# Side-chain swaps in a minibinder for equine infectious anemia virus integrase

Target, the integrase catalytic domain of the viral Pol polyprotein: QGSGPAGCVMRSPNHWQADCTHLDNKIILTFVESNSGYIHATLLSKENALCTSLAILEWARLFSPKSLHTDNGTNFVAEPVVNLLKFLKIAHTTGIPYHPESQGIVERANRTLKEKIQSHRDNTQTLEAALQLALITCNKGRESMGGQTPWEVFITNQ

Starting binder, 65 residues: PVFTPEMYAYFKPILDKMKAFVAQVEAERAENGGGSDDPLSPEQRKTNDELERELADKFKDWMAQ

Co-folded model of the target and the binder:
């Protein structure tokens, strides 16, 4: 399951990271499942507790996650969000990840997602449509002739 | 499951209010050419804070049963 030395397991199914990123004056909240690299993302109207809570509820409904790691962004540490995660029994950690080797997972996902969004902008009318196509590409696109896609790893290990 | 159908049904009314509010904010931004950086108006901020309080109260009520 994990890849750490001496049997330490920090990449387990349903353990996620989330972060906000910005593109074209829009806010994207990205969730990444740490074992598979599977990406869920949505546009936020505002980087605040209300919009973050809505996104967390939809994400939790879809994926039944066990944990979420975020930075100390004010939207992630706000009382409504912290209480929501406790209510859903989703373990919430903040700050620098306990295993620093995993620190780049959501950052790399954001970079890849932005690249795929831009590749779809010429043939879509809205950022929302480009985002949805980019998610399909990131999760189900084959980058090489072999290997599993993030979707294949994600669904196999559920 | 983390989020059961019973839990969803309990929270759906407040979630629908929150979604409607977000849609209203987006519609007003579209009319004015604004983006996600734009601050909420005083009236929008009041509504935002009331919805956050209502959501928190729903959690407390659910946890108390």
């Amino acid at each position: 399951q994990g890849s750490g030395p001496a049997g330490c397991v920090m990449r387990s199914p349903n353990h996620w990271q989330a972060d906000c990123t910005h593109l074209d004056n829009k806010i994207i909240l990205t969730f990444v499942e740490s074992n598979s690299g599977y990406i869920h993302a949505t546009l936020l109207s505002k980087e605040n507790a209300l919009c973050t809570s809505l996104a967390i509820l939809e994400w939790a409904r879809l994926f039944s996650p066990k944990s979420l790691h975020t930075d100390n962004g004010t939207n992630f540490v706000a009382e409504p969000v912290v209480n929501l995660l406790k209510f859903l029994k989703i373990a919430h950690t903040t700050g620098i990840p306990y295993h620093p080797e995993s620190q780049g997972i959501v950052e790399r996902a954001n970079r890849t997602l932005k690249e795929k969004i831009q590749s779809h902008r010429d043939n879509t009318q809205t950022l929302e449509a480009a985002l949805q196509l980019a998610l399909i590409t990131c999760n189900k696109g084959r980058e090489s002739m072999g290997g599993q896609t993030p979707w294949e790893v994600f669904i196999t290990n559920q | 499951p983390v989020f059961t159908p019973e839990m969803y049904a309990y929270f759906k009314p407040i979630l629908d209010k929150m979604k409607a509010f977000v849609a209203q904010v987006e519609a007003e931004r579209a009319e004015n050419g604004g983006g996600s950086d734009d601050p909420l108006s005083p009236e929008q901020r009041k509504t935002n804070d009331e919805l956050e309080r209502e959501l928190a109260d729903k959690f407390k009520d659910w946890m108390a049963q």

The site includes two helical stretches of the target, one bearing L50, L54, L57 and R61, the other E79, P80, N83, L84, F87 and L88. It extends to target loops around N25 and S45. The binder meets it with two helices, their connecting loop and its N-terminal tail.

All structures and outcomes here are computed rather than measured, so each verdict on binding is a prediction from a modeled interface. Each step makes swaps in the reference, the best binder so far, and is compared with it.

## Step 1

How does the starting binder respond to E26->Q + P39->D?

Prediction: Computed binding goes down sharply. Binder E26, in the first helix, hydrogen-bonds to target S45, while P39 in the connecting loop only grazes target K46. The variant cannot be placed reliably on the target, so its contacts are unknown. Removing the glutamate's charge may weaken a polar anchor, and losing proline may loosen the loop, but the two effects cannot be separated.

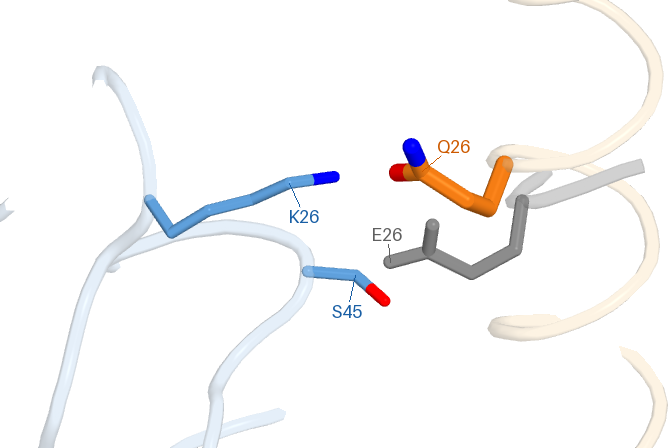
Binder E26->Q is shown with target K26 and S45, with the old side chain in gray, the new one in orange and target residues in blue. Throughout, dashed lines are the polar contacts of just the one model drawn; the text counts only contacts that most of the models share.

## Step 2

What follows from M7->I + G35->N?

Prediction: The variant is predicted to bind slightly worse. At binder position 7 in the first helix, isoleucine rests against target F87 as methionine does. In the binder loop, N35 makes fuller contact with target N25 than glycine can. Among the shifts elsewhere, binder K19 loses its contact with target L54 and its salt bridge to target E58, which may outweigh the gains.

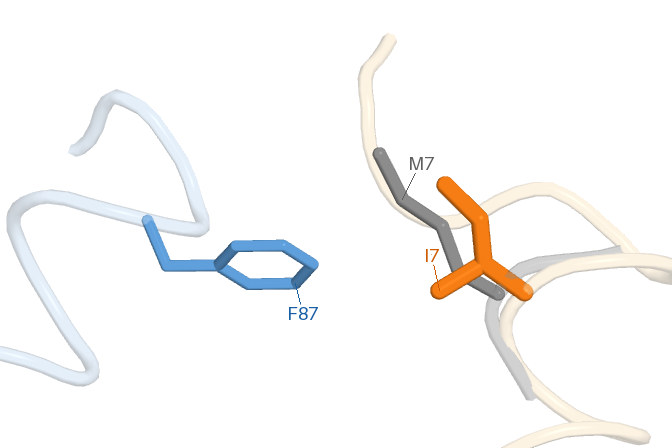
Binder M7->I is shown beside target F87.

## Step 3

What does S36->D do in the connecting loop?

Prediction: Predicted binding is weaker. Binder S36 lies against target I27 and forms a backbone-to-backbone hydrogen bond with target N25. Aspartate trades these for contact with target K26, including a hydrogen bond to its backbone, and keeps the link to target K46. The binder's tail also loses touch with target L88. A charged group may sit poorly beside the target's nonpolar I27.

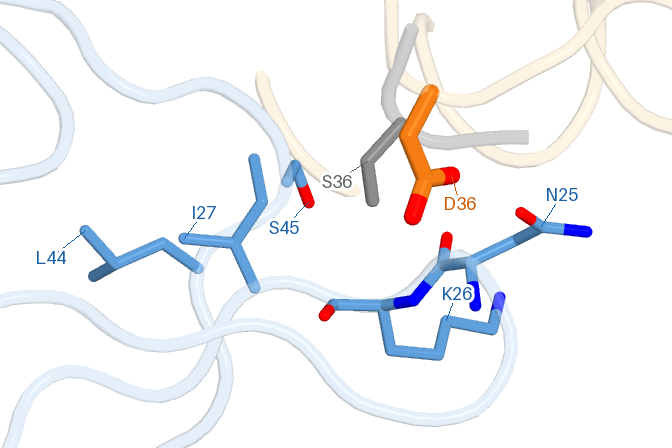
Binder S36->D appears among target N25, K26, I27, L44 and S45.

## Step 4

How does F21->Q + E26->S in the first helix fare?

Prediction: This pair is computed to be highly unfavorable. In the reference, binder F21 brushes target L50 and binder E26 hydrogen-bonds to target S45. No dependable bound arrangement emerges for the variant. Both replacements of binder E26 have now gone this way, suggesting that its carboxylate matters, although each comes with a second swap that could be responsible.

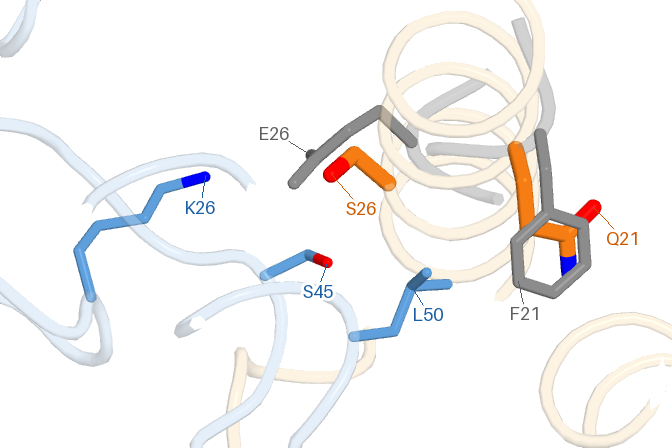
Binder F21->Q + E26->S is shown with target K26, S45 and L50.

## Step 5

What is the effect of F59->W in the second helix?

Prediction: The binder is predicted to bind far worse. Binder F59 nestles against target N83, L84 and F87, and tryptophan touches the same residues, so the local contacts do not explain the drop. Farther away, binder V2 leaves target S64 and L88, and binder K19 loses its salt bridge. The larger ring may push the binder out of its preferred seating.

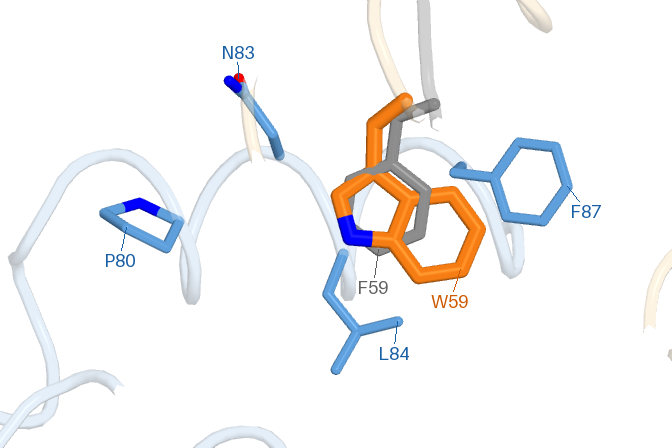
Binder F59->W is drawn with target P80, N83, L84 and F87.

## Step 6

Where does Y8->D + L15->I in the first helix lead?

Prediction: Computed binding goes up, and this variant becomes the reference. Binder Y8 leans on target R61, whereas aspartate forms a salt bridge with that positive side chain. Binder I15 preserves leucine's hydrophobic contact with target L57. The new charge pair is a plausible cause, though neither swap is tested alone. The bridge from binder K19 to target E58 disappears here too, so it seems dispensable.

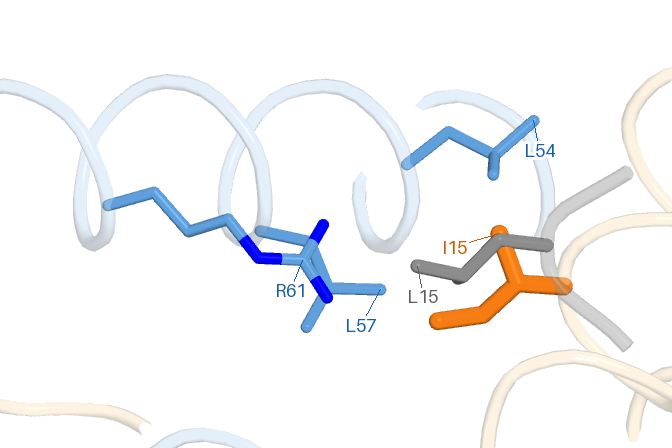
Binder L15->I appears with target L54, L57 and R61.

## Step 7

What happens with M7->E + R53->Q?

Prediction: Predicted binding is much stronger, and both swaps join the reference. Binder R53, in the second helix, has no lasting target contact, but glutamine hydrogen-bonds to target E79. Binder E7 still touches target F87, presumably through its methylene groups. Binder E52 gains a hydrogen bond to the backbone of target A49, and binder L55 meets target P80. The second helix may be seated more closely, but the credit belongs to the pair.

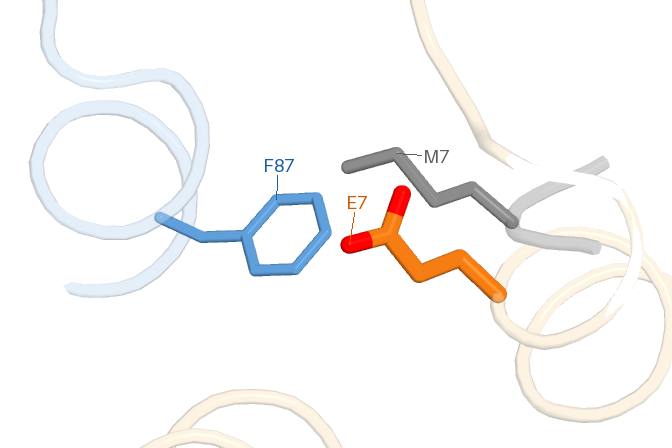
Binder M7->E is shown next to target F87.

## Step 8

How does F11->W in the first helix compare?

Prediction: Computed binding goes down steeply. Either ring contacts target F87, but with tryptophan, binder E52 loses its hold on target A49 and binder Q53 loses its hydrogen bond to target E79. As in step 5, extra bulk beside target F87 may displace other parts of the binder.

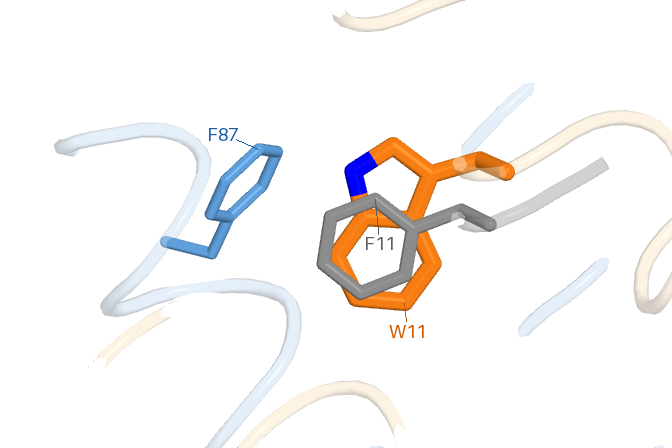
Binder F11->W is drawn beside target F87.

## Step 9

What comes of F3->L + S36->A?

Prediction: Predicted binding is about the same, and the reference stands. In the binder's tail, F3 touches target L57 and F87, while leucine touches target F87 and L88. Binder S36 rests on target K26 in this reference; alanine adds contact with target I27 and backbone hydrogen bonds to target N25 and K46, which need no hydroxyl. Lost contacts along the binder's second helix may offset these gains.

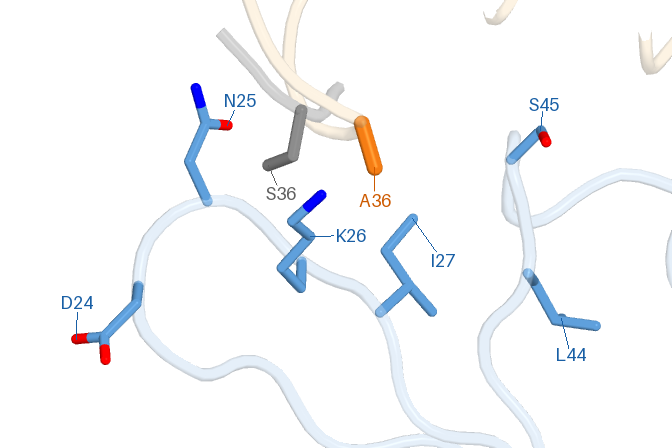
Binder S36->A appears among target D24, N25, K26, I27, L44 and S45.

## Step 10

What about F3->L + R29->E?

Prediction: Computed binding is essentially unchanged, so neither swap is kept. Binder L3 again exchanges target L57 for L88. In the first helix, binder R29 hydrogen-bonds to the backbone of target S45, whereas glutamate forms a salt bridge with target K46. The charges match, but binder E52, Q53 and L55 lose contacts, possibly canceling any benefit.

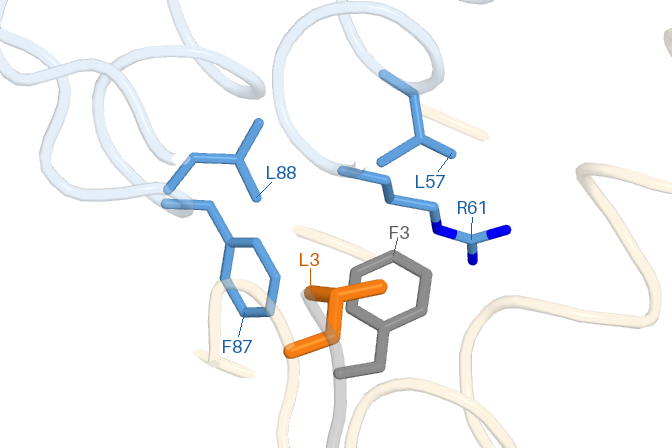
Binder F3->L is shown with target L57, R61, F87 and L88.

## Step 11

What does W62->K do near the end of the second helix?

Prediction: The variant is predicted to bind slightly better and becomes the reference. Lysine keeps tryptophan's contact with target F87, probably through its long hydrocarbon stem, and binder F3 gains contact with target L88. This position appears not to need an aromatic ring, and a slimmer side chain may ease the fit.

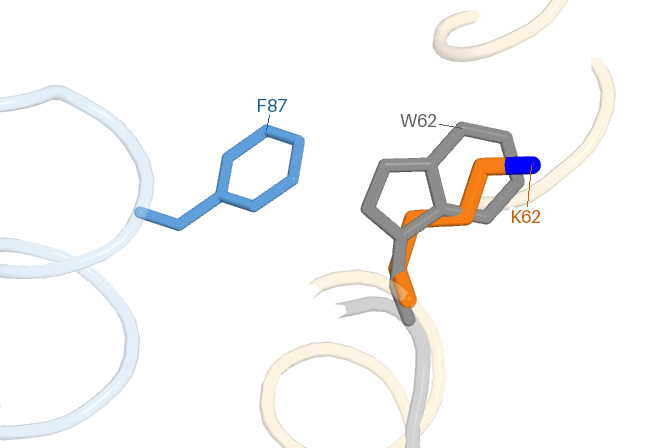
Binder W62->K appears beside target F87.

## Step 12

How does the binder respond to F3->I + A56->T?

Prediction: The pair is computed to be roughly neutral and is not carried forward. Binder I3 only skims target R61, F87 and L88, where phenylalanine makes firmer hydrophobic contacts. In the second helix, binder A56 touches target E79 and P80 and hydrogen-bonds through its backbone to target N83; threonine retains only the E79 contact. Binder Q53 loses its bond to target E79, but binder K60 forms a salt bridge there, perhaps compensating.

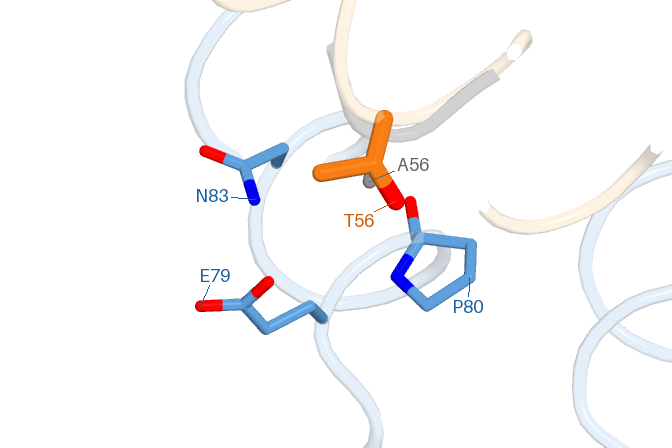
Binder A56->T is drawn with target E79, P80 and N83.

## Step 13

What results from F11->L + M18->F in the first helix?

Prediction: Predicted binding is far weaker, and the binder sits differently on the target. Binder position 11 moves from target F87 to R61. Binder M18 contacts target L50 and L54, while phenylalanine meets target S53, L54 and L57. Both swaps remain hydrophobic, so shape probably matters here, though either could drive the rearrangement.

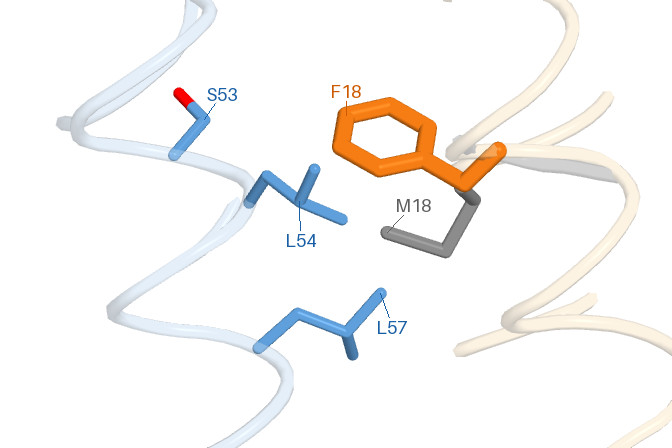
Binder M18->F is shown with target S53, L54 and L57, with the old binder overlaid on the new pose.

## Step 14

How does V2->E + S36->P turn out?

Prediction: Computed binding holds about level, and the reference stays. In the tail, binder V2 touches target A60 and R61; glutamate finds no stable partner, although binder P1 now reaches target S64 and L88. In the loop, binder P36 gives up serine's hydrogen bonds to target N25 and L44, yet lies against target N25 and I27 and keeps the backbone bond to target K46. These contacts may make up for the losses.

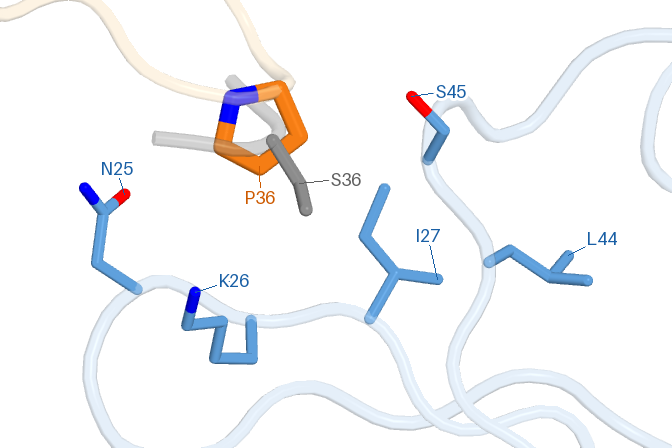
Binder S36->P appears among target N25, K26, I27, L44 and S45.

## What the target wants from a binder

The best design overall is the step 11 variant, which carries M7->E + Y8->D + L15->I + R53->Q + W62->K. It is predicted to bind far better than the start, and its interface is modeled with confidence.

Final sequence: PVFTPEEDAYFKPIIDKMKAFVAQVEAERAENGGGSDDPLSPEQRKTNDELEQELADKFKDKMAQ

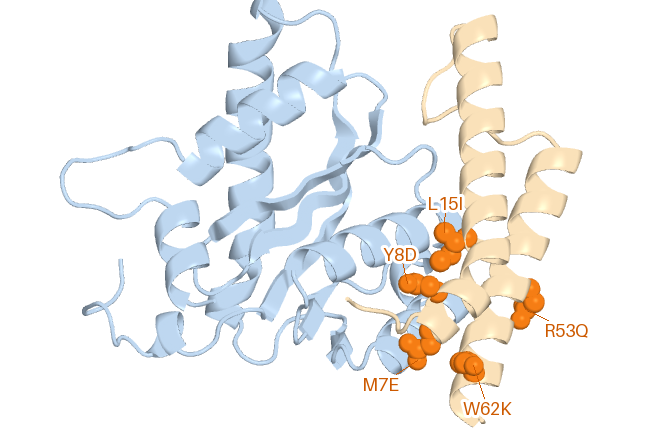
The whole final complex is shown with the target in pale blue, the binder in pale orange and side chains that differ from the start as orange spheres.

The predictions favor a closely fitted hydrophobic center: phenylalanines at binder positions 11 and 59 against target F87, with binder I15, M18 and L51 covering target L57, L54 and L50. Around it they favor polar side chains. Binder E26 bonds to target S45, Q53 bonds to target E79, and the binder's flexible E7 and K62 touch target F87. Binder D8 can pair with target R61, though that bridge is absent from the final model. Of these polar choices, only K62 is tested alone.

Binder positions 2, 3, 29 and 56 tolerate the paired swaps tried, and position 36 accepts serine, alanine or proline. The predictions argue against tryptophan at binder position 11 or 59, aspartate at 36, the combination F11->L + M18->F and, less certainly, replacing binder E26.